The target is a response regulator receiver domain-containing protein from Pseudomonadota.

Target sequence: MIHPVYLVDDDEAVCKALALLLSTVGITATGFGDPQAFLAEVPKLSPGCLILDIRMPAISGLKLQERLTAQGIDWPTIVISGHGDIEACRRAFRNGAVDFLSKPVDEQDLIDAIQRGQEVLARTLDRRPNRRKRWRCSPR

Starting nanobody, numbered sequentially along the chain: EVQLVESGGGLVQAGGSLGLSCSASGLTFSKYSMGWYRQAPGKQREFVARIFSIGVIEYADTVKGRFTISRDNAKNTVYLQMNSLKPEDTAVYYCSSGRLFSPEYWGQGTLVTVSS

Folding the sequences together gives this model.
Amino acid sequence: MIHPVYLVDDDEAVCKALALLLSTVGITATGFGDPQAFLAEVPKLSPGCLILDIRMPAISGLKLQERLTAQGIDWPTIVISGHGDIEACRRAFRNGAVDFLSKPVDEQDLIDAIQRGQEVLARTLDRRPNRRKRWRCSPR
Amino acid sequence: EVQLVESGGGLVQAGGSLGLSCSASGLTFSKYSMGWYRQAPGKQREFVARIFSIGVIEYADTVKGRFTISRDNAKNTVYLQMNSLKPEDTAVYYCSSGRLFSPEYWGQGTLVTVSS
Repeated sequence: MIHPVYLVDDDEAVCKALALLLSTVGITATGFGDPQAFLAEVPKLSPGCLILDIRMPAISGLKLQERLTAQGIDWPTIVISGHGDIEACRRAFRNGAVDFLSKPVDEQDLIDAIQRGQEVLARTLDRRPNRRKRWRCSPR
Repeated sequence: EVQLVESGGGLVQAGGSLGLSCSASGLTFSKYSMGWYRQAPGKQREFVARIFSIGVIEYADTVKGRFTISRDNAKNTVYLQMNSLKPEDTAVYYCSSGRLFSPEYWGQGTLVTVSS
């Protein structure tokens, strides 16, 4: 089963481009330009893979990740960051991210990360929660 | 220092064909999405076609079946083959280049005029 992808990013063009890219591989992606609107909608959404950009005007992606966890949302999360912030990488994985990608983002790396998130979500929905997979941060 | 240079524009009769190309320099071409947009006089720039770095292709509904985008990574060039041209295809055509979550680069455009 293919689960949805949710992108929280204030750039509408990015949301459209991602939705189009993923639709060609059979993945439905929905963009939310406002993190607060996303937080309000989450209770109504089906479980899916999250893509969060660390740099958002109203709230950082790391803070958004923490707020989702406080609501009991443990969906697979991919964090997008600017160049080479190893401490942000460590925090993202401490907060439970399944992947961390540095800009400029390679399209195949993103698709691969989403597919891994799909696998994580499928396992979580089938079984009791397992220990999260550890990821090695890549500096630079 | 990224440069995108379009060529191939010109005058063509309705029903005809025209091929556009765009040469890119100053970037690792194989890692970039490449696209075409157009702007008719008095209108906003609109999407025409895109080819992602992984080869996935998207067309605007208004050009599906008539236009074909392709790329040659060895030549750092993206192409737009336009067939069955209509007067409403008249516009300045812009090459674009981008990566997800990053700003796009633009060429200066090439004029295509389709006469009745």

All structures and changes in binding described here come from computation, and none has been measured.

## Mutant 1

Problem: What does S33T + F101I do to the binder, editing CDR1 and CDR3 together?

Solution: The mutant is predicted to bind more weakly, so the starting design remains the reference. Originally, S33 hydrogen-bonds to target E107, and F101 rests against target L7, V14, I80, K103 and V105. Isoleucine may fill that largely hydrophobic site poorly, but the mutant has no reliable pose, and neither edit can be singled out.

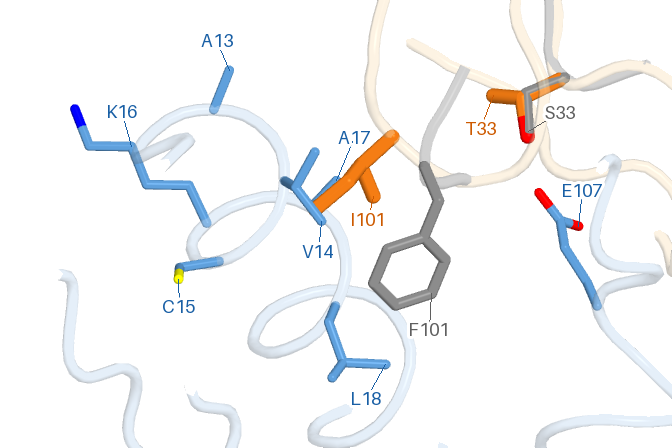
S33T + F101I overlaid on the reference pose near target V14, A17 and E107, with old side chains gray, new ones orange and target residues blue. Each close-up shows one of several predicted models, with close polar atoms joined by dashes; the text counts only contacts that most of the models share.

## Mutant 2

Problem: How does F101Y, adding a hydroxyl to the same CDR3 ring, affect the binder?

Solution: Tighter binding is predicted, and this becomes the reference. The ring keeps target V14, I80, K103 and V105, gives up L7, and hydrogen-bonds to D9. Tyrosine probably suits a greasy site with an acidic residue beside it. Binder L100 also gains a backbone hydrogen bond with target V105, and binder I54 now touches E107.

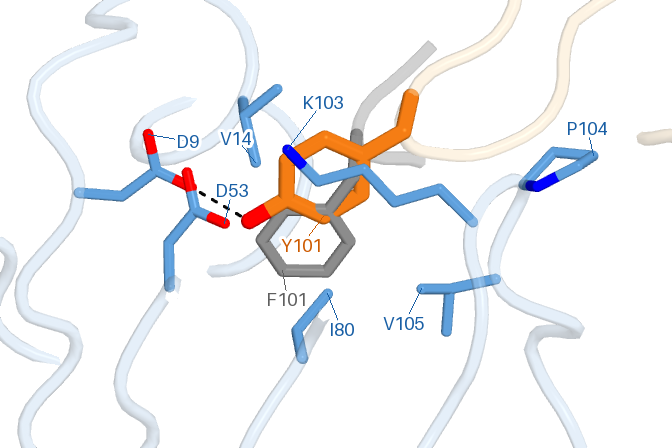
F101Y among target D9, V14, I80, K103 and V105.

## Mutant 3

Problem: What follows from shortening an acidic side chain in the binder's CDR2 with E58D?

Solution: It is predicted to bind more weakly and is dropped. Both residues only graze target L20. Elsewhere, binder L100 loses its packing with target A17, and Y101 its packing with D9, though the local contacts do not explain why.

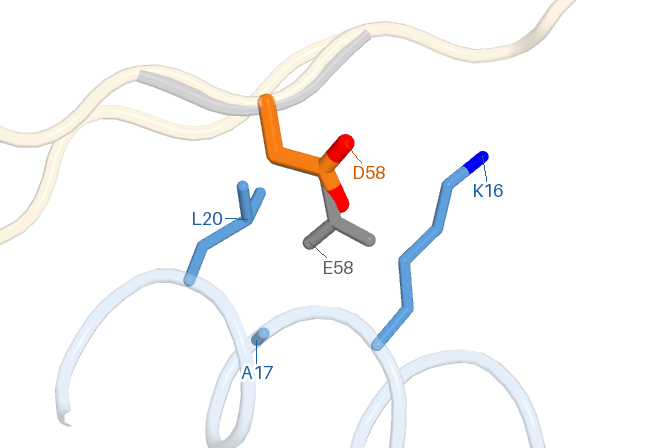
E58D near target K16, A17 and L20, with the old binder overlaid on the new pose.

## Mutant 4

Problem: How does the binder fare with K31Y + I54Y, placing tyrosines in CDR1 and CDR2?

Solution: Predicted binding is much weaker, and the reference stays. K31 forms a salt bridge with target D106, while I54 lies against target E107 and Q108. Tyrosine cannot supply the charge at 31 and may be too bulky at 54. With no dependable pose, either explanation remains possible.

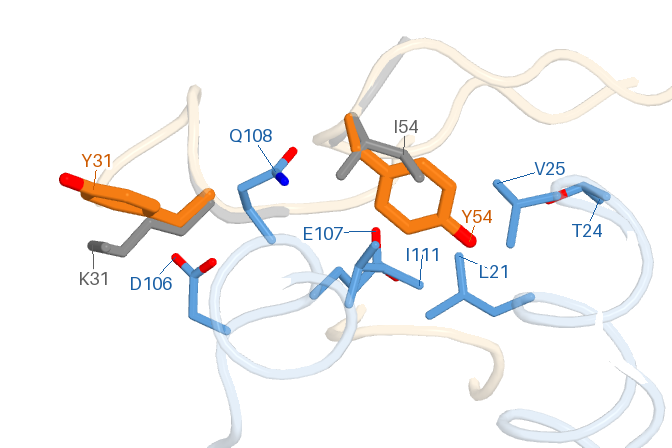
K31Y + I54Y overlaid on the reference pose near target D106, E107 and Q108.

## Mutant 5

Problem: What is the effect of S53R + Y101F, in the binder's CDR2 and CDR3?

Solution: This pair is predicted to bind far more weakly and is discarded. The reference holds target E107 through the backbone and side chain of S53, and target D9 through Y101. The mutant cannot be placed with confidence. Since it amounts to the starting design plus S53R, arginine is implicated, perhaps because it is too large to sit so close to E107.

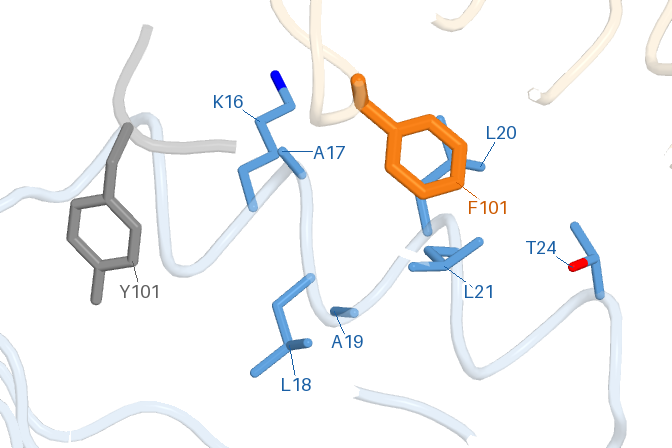
Y101F overlaid on the reference pose near target K16, A17, L20 and L21.

## Mutant 6

Problem: What happens when neighboring CDR2 residues of the binder change through S53A + I54L?

Solution: The mutant is predicted to bind more tightly, and both edits enter the reference. A53 loses serine's side-chain hydrogen bond to target E107 but keeps the backbone one. L54 adds another while still touching E107 and Q108. Binder F52 gains target A17 as binder L100 loses it, and binder V56 gains L20 and L21. The loop seems to settle better against the target's helices, though the edits share the credit.

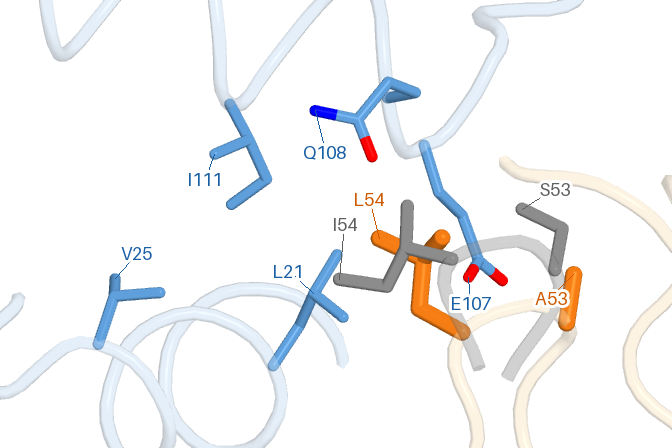
S53A + I54L beside target L21, E107 and Q108.

## Mutant 7

Problem: How does the binder respond to an aromatic ring in CDR2, from I57Y?

Solution: Binding is predicted to be much weaker, so I57 stays. It has no lasting contact with the target, and the mutant yields no trustworthy pose. Contacts offer no explanation, although I57 might help shape the loop.

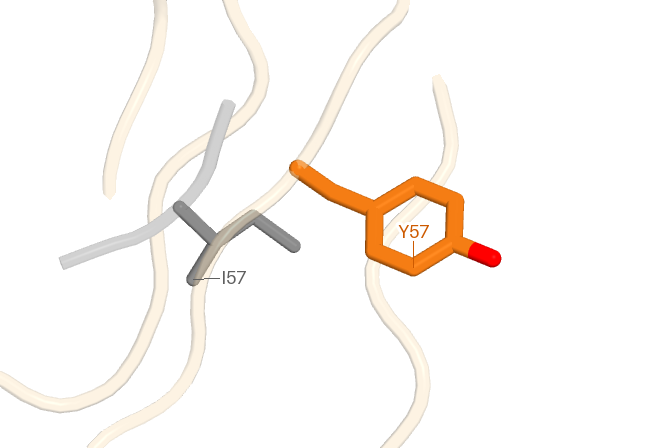
I57Y, with no target residue near enough to be drawn.

## Mutant 8

Problem: What does F52P + S102G do, putting proline in the binder's CDR2 and glycine in its CDR3?

Solution: The prediction is for far weaker binding, and neither edit is kept. F52 covers target A17, L20 and E107, whereas S102 only brushes target P104. No reliable pose emerges. Losing the ring is a plausible cause, but both edits also alter backbone flexibility.

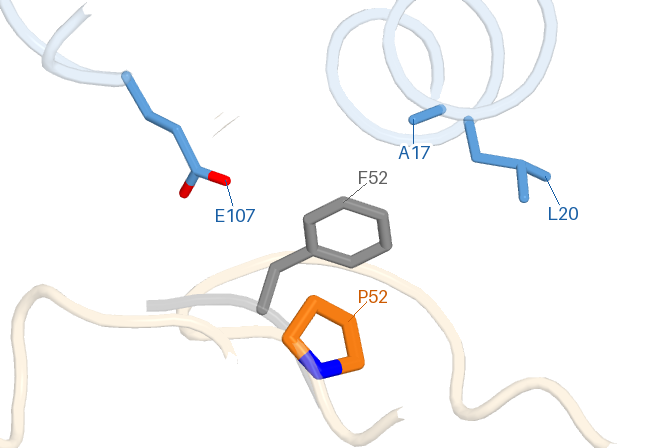
F52P near target A17, L20 and E107.

## Mutant 9

Problem: How do the polar replacements L54K + Y101N, in CDR2 and CDR3, affect the binder?

Solution: They are predicted to make it bind much more weakly, leaving the reference as it is. L54 packs against target E107 and Q108, and Y101 spans the site from target D9 to V105. The mutant's placement is uncertain. Asparagine is probably too small and polar to replace the ring, though lysine may also contribute.

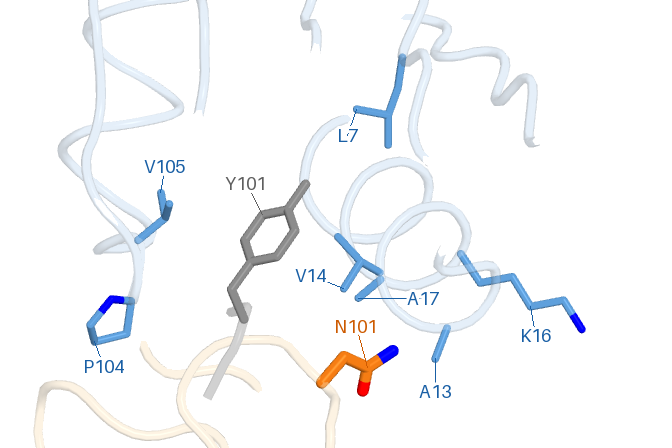
Y101N overlaid on the reference pose near target L7, V14, P104 and V105.

## Mutant 10

Problem: What comes of removing a hydroxyl from the binder's CDR1 with S33A?

Solution: This mutant is predicted to bind more tightly and becomes the reference. By now S33 only skims target E107, without its original hydrogen bond, and A33 does the same. The contacts do not account for the gain, but an unpaired hydroxyl may be costly to shield from water.

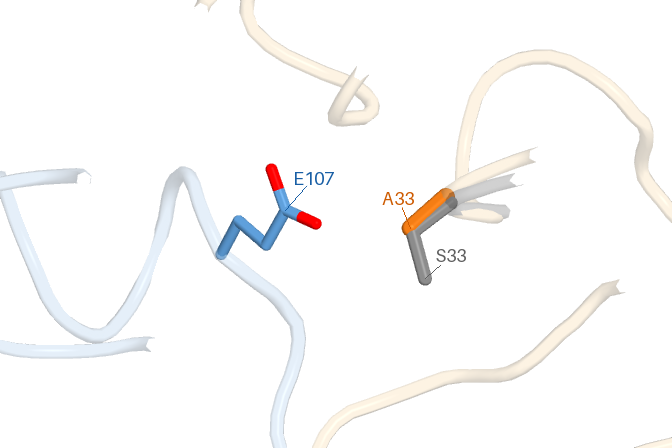
S33A beside target E107.

## Mutant 11

Problem: What happens when F52S + Y101R replaces aromatic rings in the binder's CDR2 and CDR3?

Solution: Much weaker binding is expected, and the reference is retained. F52 lies across target A17, L20, L21 and E107, while Y101 bonds to target D9 and packs around V14 and I80. Serine offers little surface, and arginine would bring charge into a largely nonpolar site. Either could explain the lack of a credible pose.

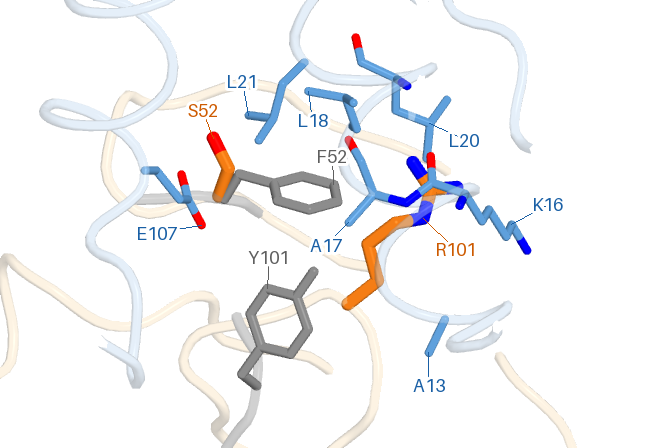
F52S + Y101R overlaid on the reference pose near target A17, L20, L21 and E107.

## Mutant 12

Problem: How does the binder fare with F52Y + P103D, in CDR2 and CDR3?

Solution: It is predicted to bind more tightly, and both edits are carried forward. Y52 touches the same target residues as F52: A17, L20, L21 and E107. Neither proline nor aspartate at binder position 103 makes steady contact. The aromatic packing survives, but the contacts do not reveal which edit helps.

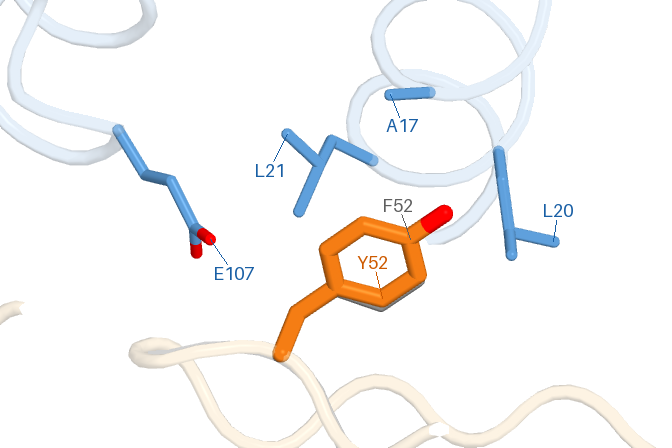
F52Y against target A17, L20, L21 and E107.

## Mutant 13

Problem: What does E58D + E104P do to the binder, in CDR2 and CDR3?

Solution: Predicted binding is essentially unchanged, so the reference stands. E58 now forms a salt bridge with target K16 and packs against L20. The shorter D58 keeps only the packing. Binder position 104 has no steady contact before or after. Either the bridge matters little, or proline offsets its loss.

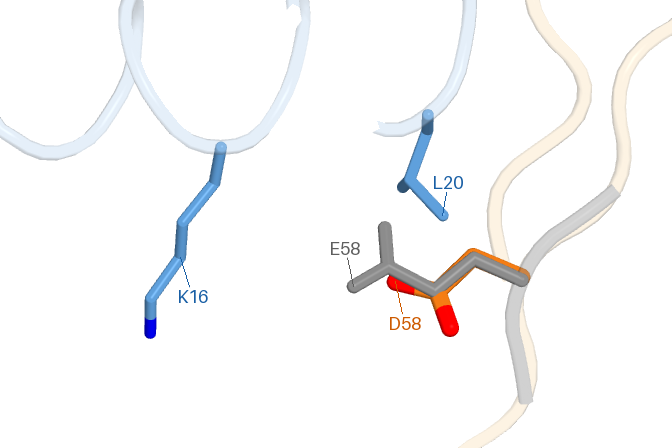
E58D beside target K16 and L20.

## Mutant 14

Problem: What is the result of L100P in the binder's CDR3?

Solution: The mutant is predicted to bind far more weakly and is set aside. L100 packs against target V105 and E107 and shares a backbone hydrogen bond with V105. No convincing pose is found with proline, which lacks an amide hydrogen and restricts the backbone, so it probably disrupts this pairing.

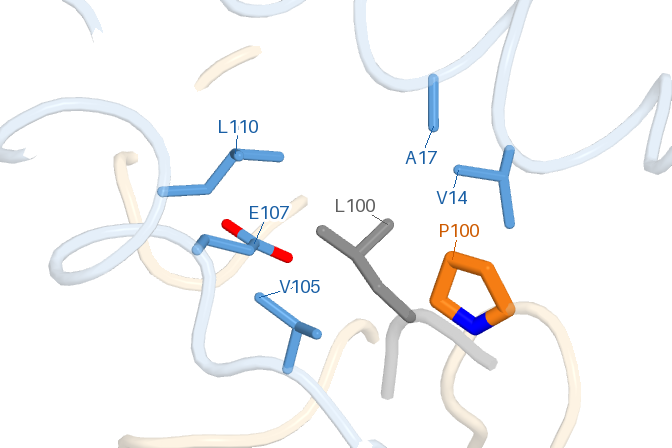
L100P overlaid on the reference pose near target V105, E107 and L110.

## Mutant 15

Problem: How does a slightly larger side chain in the binder's CDR2, from V56L, affect binding?

Solution: The binder is predicted to bind much more weakly, so V56 stays. Valine touches target L20, L21 and T24, whereas leucine loses L21. This helical surface appears to suit valine's compact shape, although one lost contact may not explain so large a drop.

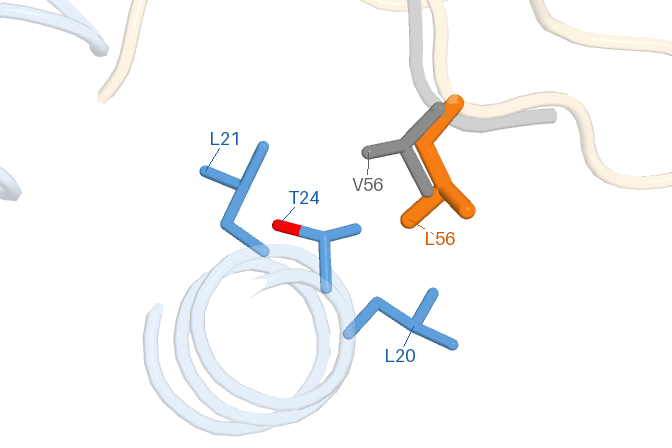
V56L beside target L20, L21 and T24.

## What this target wants

The best design is mutant 12, carrying S33A + F52Y + S53A + I54L + F101Y + P103D. It is predicted to bind far more tightly than the start, with moderate confidence in its modelled interface.

Final sequence: EVQLVESGGGLVQAGGSLGLSCSASGLTFSKYAMGWYRQAPGKQREFVARIYALGVIEYADTVKGRFTISRDNAKNTVYLQMNSLKPEDTAVYYCSSGRLYSDEYWGQGTLVTVSS

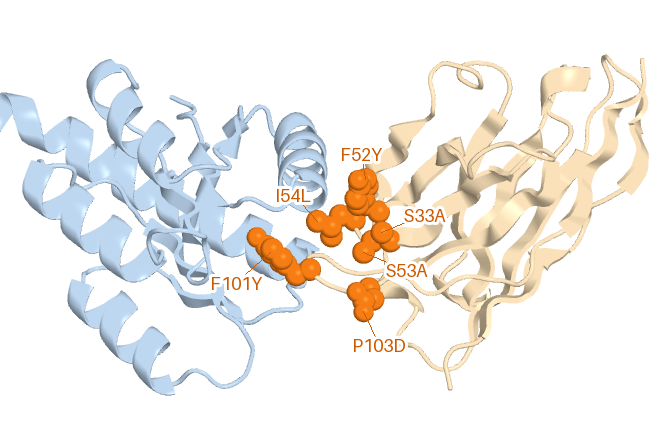
The final complex, with the target pale blue, the binder pale orange and side chains that differ from the start as orange spheres.

In the binder's CDR3, the predictions favor tyrosine at 101, packing against target V14, I80, K103 and V105 while hydrogen-bonding to D9. Beside it, leucine at 100 pairs its backbone with target V105.

In CDR2, they favor an aromatic ring at 52 and compact valine at 56 against the target helix bearing L20 and L21. Binder A53 and L54, favored as a pair, hold target E107 through their backbone, and alanine is preferred at CDR1 position 33. The model also keeps salt bridges from binder K31 and R99 to target D106 and from binder E58 to target K16, though their individual value is unsettled.

The predictions argue against arginine at binder position 53, leucine at 56, tyrosine at 57, proline at 100 and, on its own, aspartate at 58. Every mutant lacking a ring at 52 or 101 is also predicted to bind more weakly, although each carries a second edit.